Target, a nitroreductase family deazaflavin-dependent oxidoreductase from a Myxococcales bacterium: MALYFKPRGELLGRISRIHTWLYRKTRGRVGHGLIGLKILLLGSVGRKSGQLRVAPLPYFRVADYLVVIASNAAQAKHPAWYHNIRANPLVDVQLKGERFSARTRVLEGEERERAWRVVTTKEPRYAHYQELVERKIPVVALERVAT

Starting binder, a nanobody (VHH): QVQLQESGGGLVQAGGSLRLSCAASGGTDNIFRMAWFRQAPGKAREFAAGIFVFSGSTDYEDSVKGRFTISRDNAKNTMYLQMNSLKPEDTAVYYCAAFVRFKDGNIYSEEGYEYWGKGTQVTVSS

Folding the sequences together gives this model.
Amino acid sequence: MALYFKPRGELLGRISRIHTWLYRKTRGRVGHGLIGLKILLLGSVGRKSGQLRVAPLPYFRVADYLVVIASNAAQAKHPAWYHNIRANPLVDVQLKGERFSARTRVLEGEERERAWRVVTTKEPRYAHYQELVERKIPVVALERVAT
Amino acid sequence: QVQLQESGGGLVQAGGSLRLSCAASGGTDNIFRMAWFRQAPGKAREFAAGIFVFSGSTDYEDSVKGRFTISRDNAKNTMYLQMNSLKPEDTAVYYCAAFVRFKDGNIYSEEGYEYWGKGTQVTVSS
């Protein structure tokens, strides 16, 4: 576990909050691109706590939908936002200057595997993340909700 | 720019009922959640009931569960709070609240909400 990563949870949390603030302040002009990845902001609600969480997440276009990956930087546990959307699939999405509500759908079976191949072809680091964890990394589709 | 206007408050005897309304106007298309908060004299404003606009899912503070029912008419952009079996401790100013955009906060606290009405007084006599 620690052999591959040096956990900096406190620092990562602070960086994430700064990233989110800059992204919102600039409508994504600052923060949409990070380490060769395209970033959106995903807002989710804690299932029992009611806590609103906003996380900057890499996203990928797969066919007609966007996906986000619950890699949690290759940590053993799923990220908090994943647990939130399992309990409440409605999320707030900011993609650059665009805001919309979406329903999350965890991809399964062949659909998940096709999306995973697209993601890992575009960004091989996700294949390496999968090698570092025993959990199968979830791939989550974002489906825009009509108002 | 969302604007919220409460109505339906008043004086009622213990055991009675009231129905509050909250009309929403302005940029209402993306309201994610609406809620009722209440503020008793000398106390902080507290969550009472909430509804997620897109799913219709509701939640309630424990002391009102089973007595209050929150609902929403999407066509009219109006949220309601049906308050039954009212008690003197329900006496408060009731505020309608909404948010469009997630920020730091909690759906059960003031900090989670961007837009507020001016409130309507509910007084429950013994």

The site centred on the target strands bearing V45, L52 and D92, with the loop around S49 and two arginines, R24 and R99, nearby. The binder's CDR3 paired backbone to backbone with target G50 and L52, while CDR1 and CDR2 added side-chain packing. Numbering is sequential along each chain and follows no antibody scheme. All structures and outcomes were computed, and none was measured experimentally.

## Variant 1

Y108->E replaced a CDR3 tyrosine that lay against target S49 and G50. The variant was a poorer predicted binder than the starting design and had no reliable modelled pose. Glutamate probably could not cover this turn as a flat ring did.

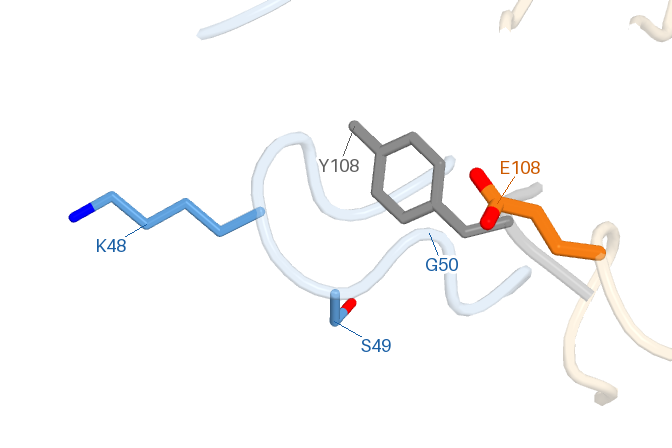
Y108->E is shown with the old side chain in gray, the new one in orange and target K48, S49 and G50 in blue. Only one of the repeated predictions is pictured each time, with dashes for its possible hydrogen bonds; the text goes by what most predictions agree on, which may be fewer bonds.

## Variant 2

I107->V shortened a CDR3 residue nestled among target V45, G50 and L52. It scored below the starting design and could not be placed with confidence. Since valine lacks just one methylene group, this patch appeared to need isoleucine's full reach.

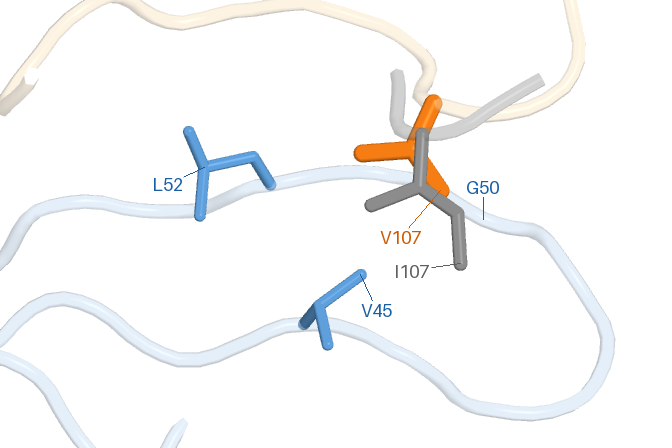
I107->V is shown with target V45, G50 and L52.

## Variant 3

In F54->L/R101->F/F102->L, binder F54 had touched target S101, V145 and T147, R101 had hydrogen-bonded to target Q94, and F102 had covered target G43 to V45, L52 and D92. Predicted binding was far worse. No dependable pose emerged, and no single substitution could be blamed.

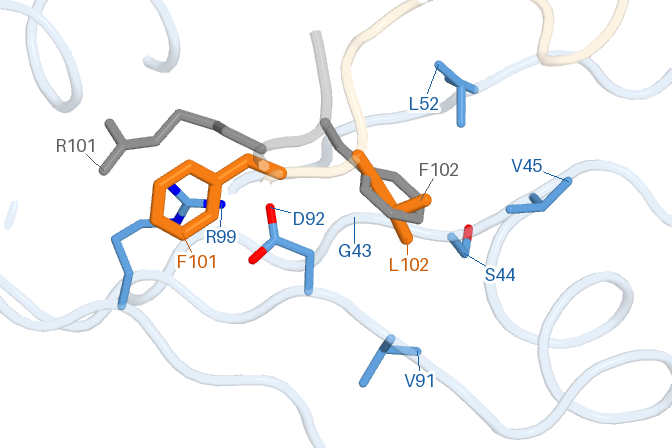
F102->L and R101->F are laid onto the earlier pose near target V45, L52, D92 and R99.

## Variant 4

F52->Y/F102->H/K103->M altered binder F52, which rested on target V45, the F102 ring over the target strands, and K103, which grazed target R24 and L52. The variant scored far below the starting design, with an uncertain pose. More polar rings may have suited these partly apolar surfaces less well, but neither was tested alone.

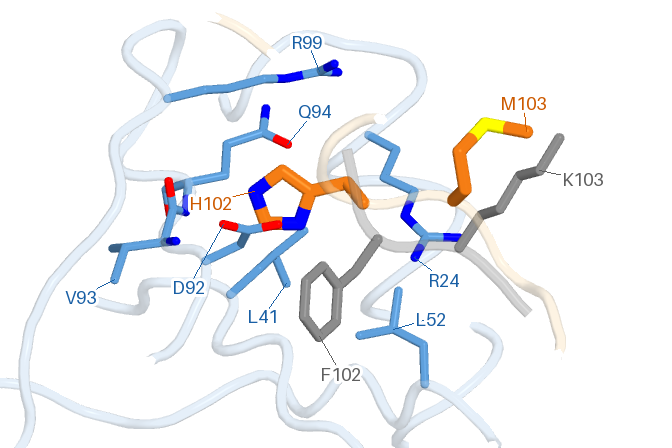
F102->H and K103->M are shown with target R24, L52, D92 and Q94.

## Variant 5

N30->S/R101->N/I107->P changed binder N30, marginally in contact with target T147, R101, beside target R24 and R99, and I107, backbone-paired with target G50. It was predicted to bind far worse and gave no trustworthy pose. Proline lacks an amide hydrogen and could have disrupted the pairing, although the other substitutions may have contributed.

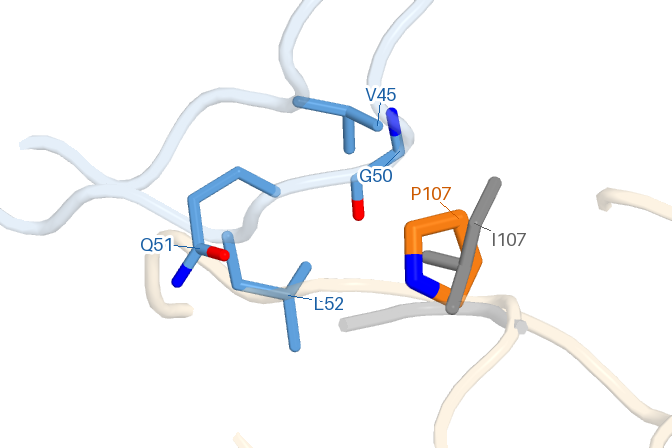
I107->P is laid onto the earlier pose beside target V45, G50, Q51 and L52.

## Variant 6

F54->L/F99->Y/R101->F replaced binder F54, on target S101, V145 and T147, binder F99, on target L52, and binder R101, close to the like charges of target R24 and R99. This was a better predicted binder and became the current lead.

The pose shifted. Binder L54 met target R99 and F100, Y99 stayed on target L52, and F101 lay against target R24. Binder F32 traded target L90, V91 and S101 for R99, while binder F102 and D104 gained target V54 and R53, respectively. Relief of charge repulsion plausibly helped, though this variant did not separate the three effects.

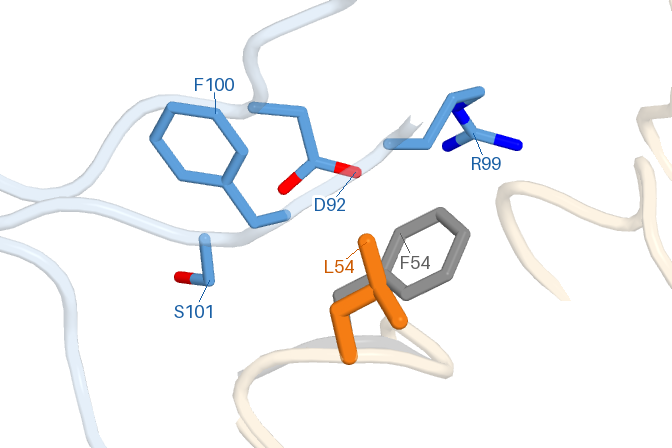
F54->L is shown with the old binder laid onto the new pose, near target D92, R99, F100 and S101.

## Variant 7

I31->Q/I107->M changed binder I31, which only brushed target R99, and I107, seated on target V45 and G50. It scored far below the current lead, and its placement was unreliable. A poor methionine fit would agree with variant 2, but an effect of the glutamine could not be excluded.

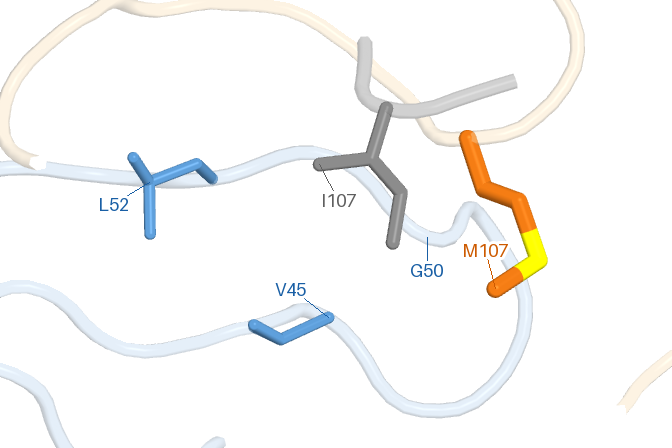
I107->M is shown with target V45, G50 and L52.

## Variant 8

In F32->Y/F102->T/K103->R, binder F32 had contacted target L52, D92 and R99, F102 had covered target L41, G43, V54, D92 and Q94, and K103 had grazed target L52 and V54. The variant scored about level with the current lead, which was retained.

Binder Y32 lost target R99, T102 lay against target R24, and R103 remained peripheral. Binder F101 gained target L41 and G43, and I31 made a backbone hydrogen bond to target R99. The neighbouring ring may thus have partly stood in for the one removed.

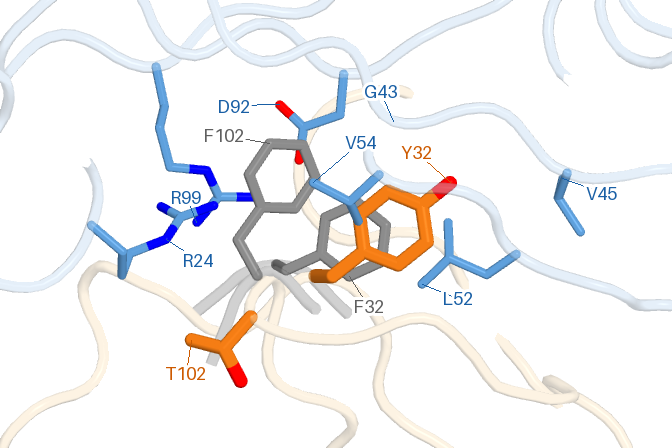
F102->T and F32->Y are shown with target R24, L52, V54, D92 and R99.

## Variant 9

F32->Y/I107->E added a hydroxyl to the binder ring on target L52, D92 and R99, and a charge to the position on target V45 and G50. The result was a far poorer predicted binder without a credible pose. Because variant 8 had accommodated Y32, a carboxylate against an apolar patch was the likelier cause.

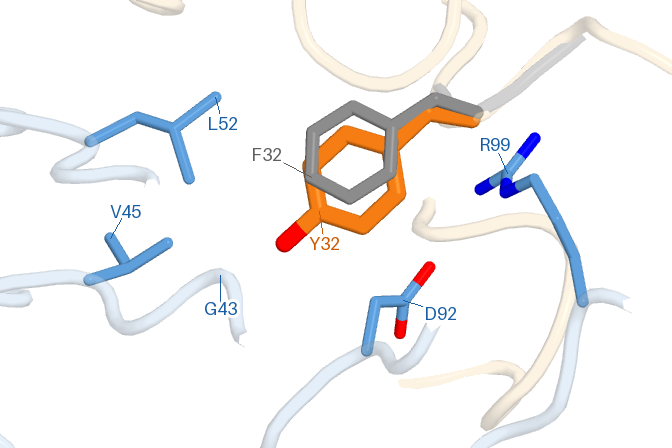
F32->Y is laid onto the earlier pose near target L52, D92 and R99.

## Variant 10

G105->H/I107->S/Y108->L altered binder G105 and I107, backbone-paired with target L52 and G50, and Y108, which lay over target R47, S49 and G50 and hydrogen-bonded to the R47 backbone. It was predicted to bind far worse, and no pose was well defined. The substitutions probably disturbed this closely fitted stretch, in unknown shares.

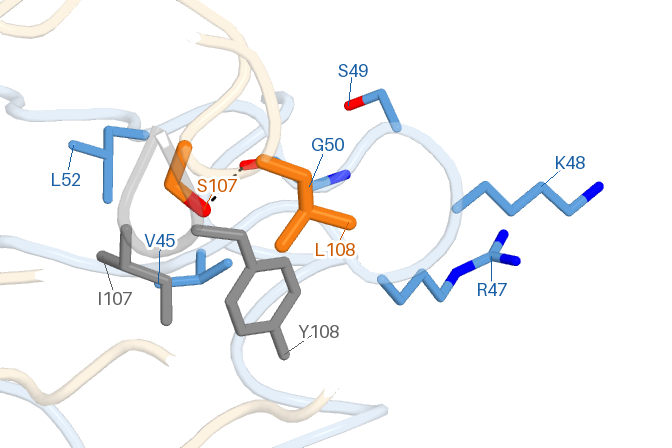
I107->S and Y108->L are shown with target V45, R47, S49 and G50.

## Variant 11

Y99->W/Y108->D enlarged the binder ring on target L52 and removed the one on the target's R47 loop. The variant fell far below the current lead in score and lacked a reliable pose. As in variant 1, an acid seemed a poor replacement for Y108, though tryptophan's bulk may also have mattered.

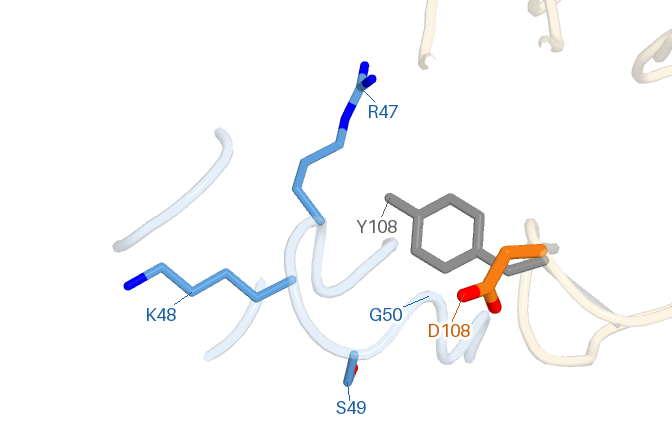
Y108->D is laid onto the earlier pose beside target R47, K48, S49 and G50.

## Variant 12

D59->N/F101->L/N106->P replaced binder D59, salt-bridged to target R47, F101, against target R24, and N106, hydrogen-bonded to the target S49 backbone. Predicted binding was worse. N59 had no steady contact, L101 only skimmed target R24, and P106 scarcely reached target G50 and Q51. Any of these losses could have accounted for the decline.

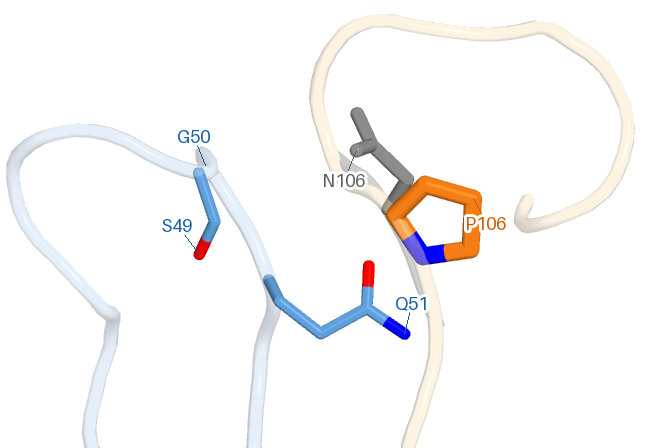
N106->P is shown with target S49, G50 and Q51.

## Variant 13

L54->A trimmed the CDR2 leucine lying on target R99 and F100. It scored below the current lead. Alanine touched target S101 instead, and binder D104 lost target R53. A methyl group was probably too short to preserve leucine's packing.

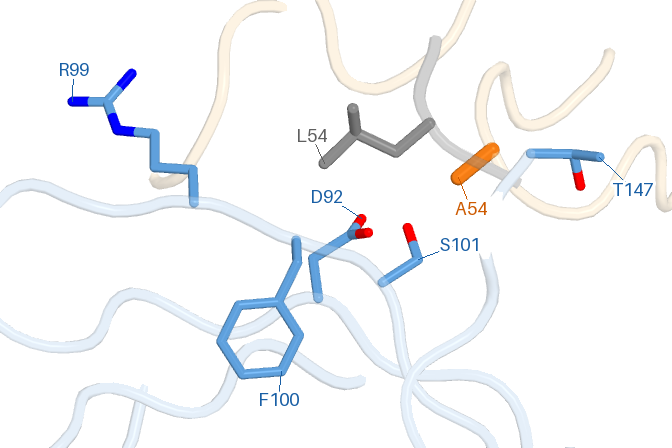
L54->A is shown with target R99, F100 and S101.

## Variant 14

L54->F/F101->R restored two starting residues, replacing the leucine on target R99 and F100 and the ring on target R24. This made a poorer predicted binder. Binder F54 hardly reached target S101, and Y99 lost target L52. Binder R101 formed a salt bridge with target D92 but sat near the positive charge of target R99. The pair L54 and F101 therefore appeared to have contributed to the gain in variant 6.

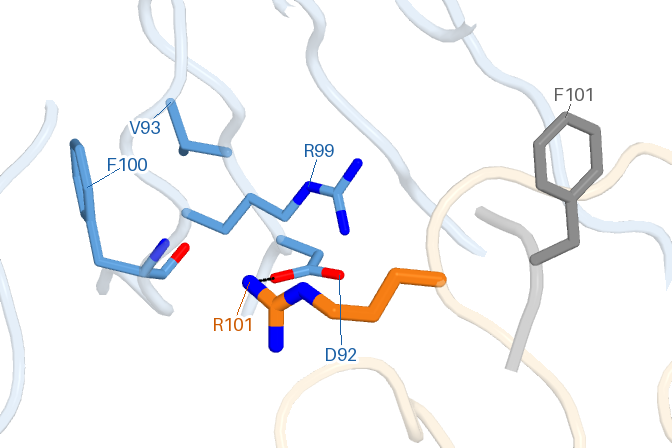
F101->R is shown with the old binder laid onto the new pose, near target D92 and R99.

## Variant 15

K103->R alone exchanged a CDR3 lysine that lightly touched target L52 and V54. The variant scored above the current lead and replaced it. Arginine made the same faint contacts, so these did not explain the gain. In variant 8, the accompanying substitutions may have offset this benefit.

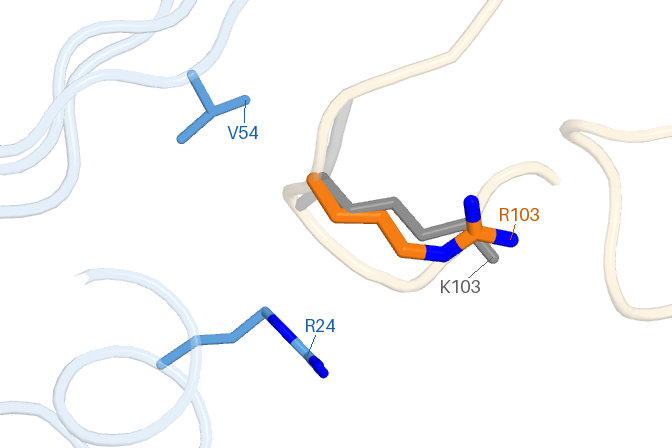
K103->R is shown with target R24 and V54.

## Variant 16

F32->G/F102->L removed two binder rings, one on target L52 and D92 and the other on target L41, G43, V54, D92 and Q94. It was predicted to bind better and became the current lead.

G32 barely reached target D92, while L102 kept most of the old packing and added a backbone hydrogen bond to target R24. Binder F101 moved from target R24 to D92 and R99, and binder D29 gained a backbone hydrogen bond to target R99. Removing F32 may have made room for F101. L102 had also appeared in the low-scoring variant 3, so its value may have depended on its neighbours.

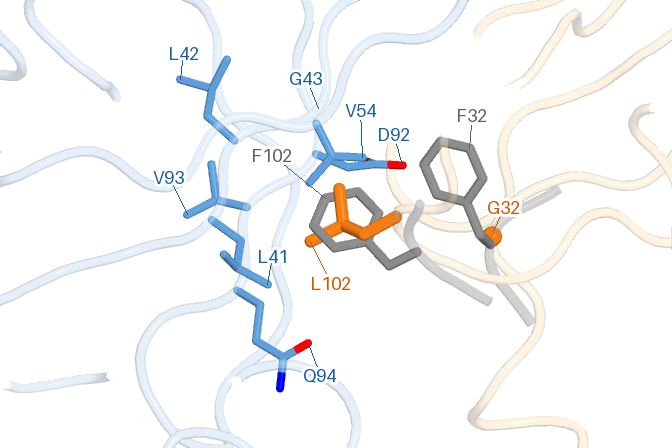
F102->L and F32->G are shown with target L41, V54, D92 and Q94.

## Variant 17

L102->I swapped the binder leucine on target L41, V54, D92 and Q94 for its isomer. The variant scored far below the current lead. Isoleucine left that patch and merely grazed target T20 and R24, and new backbone hydrogen bonds from binder I31 and F101 did not compensate. Branching next to the backbone probably prevented a fit. Threonine, similarly branched, had also left the patch in variant 8, but there F101 had moved in.

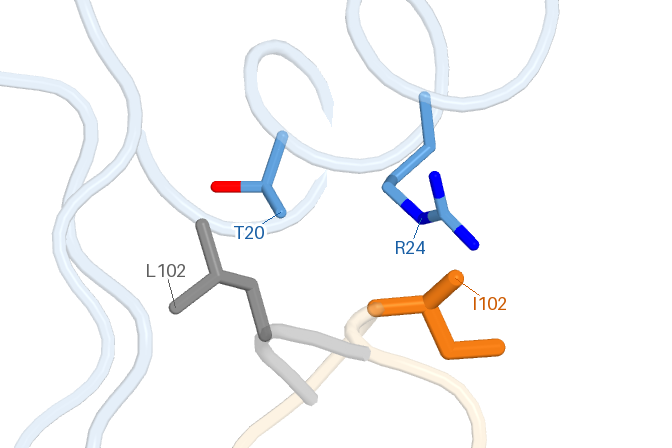
L102->I is shown with the old binder laid onto the new pose, near target T20 and R24.

## Variant 18

D104->Y replaced a CDR3 aspartate that touched target V54 and hydrogen-bonded to its backbone. Predicted binding was essentially unchanged, and the current lead was kept. Tyrosine preserved both interactions and also reached target R17 and R53, which suggested that extra contact here added little.

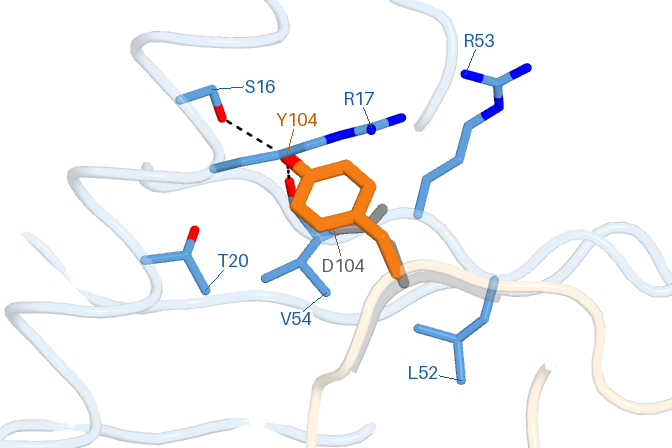
D104->Y is shown with target R17, R53 and V54.

## Final design and target preferences

The best design was variant 16, which carried F32->G/F54->L/F99->Y/R101->F/F102->L/K103->R relative to the start. It was a far better predicted binder than the starting design, and its interface was modelled with confidence.

Final sequence: QVQLQESGGGLVQAGGSLRLSCAASGGTDNIGRMAWFRQAPGKAREFAAGIFVLSGSTDYEDSVKGRFTISRDNAKNTMYLQMNSLKPEDTAVYYCAAYVFLRDGNIYSEEGYEYWGKGTQVTVSS

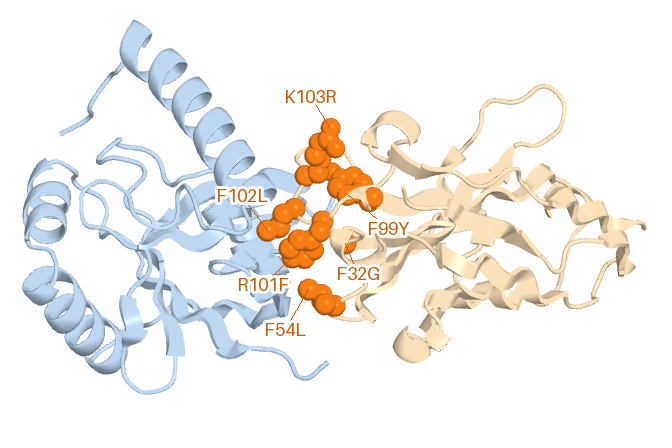
The final complex is shown with the target in pale blue, the binder in pale orange and the side chains that differ from the start as orange spheres.

The predictions favored an interface carried mainly by CDR3, with binder G105 to Y108 intact. This stretch supplied backbone pairing with target G50 and L52, isoleucine at 107 against target V45, and tyrosine at 108 over the target's R47 loop. Every variant that altered it scored lower, although only positions 107 and 108 were tested singly.

Elsewhere they favored hydrophobic side chains of the appropriate shape: leucine at binder 54 on target R99 and F100, phenylalanine at binder 101 on target D92 and R99, and leucine at binder 102 on target L41 and V54, the last together with glycine at binder 32. Arginine was preferred to lysine at binder 103 for no evident structural reason, and binder 104 accepted aspartate or tyrosine. Binder F52 and Y99 covered target V45 and L52, but their separate contributions were unresolved.

The predictions argued against shortening binder 54 or 107, placing an acid at 108, and using isoleucine at 102. With less certainty, because other substitutions accompanied them, they also disfavored proline in the paired stretch and a positive charge at binder 101 beside the target's arginines.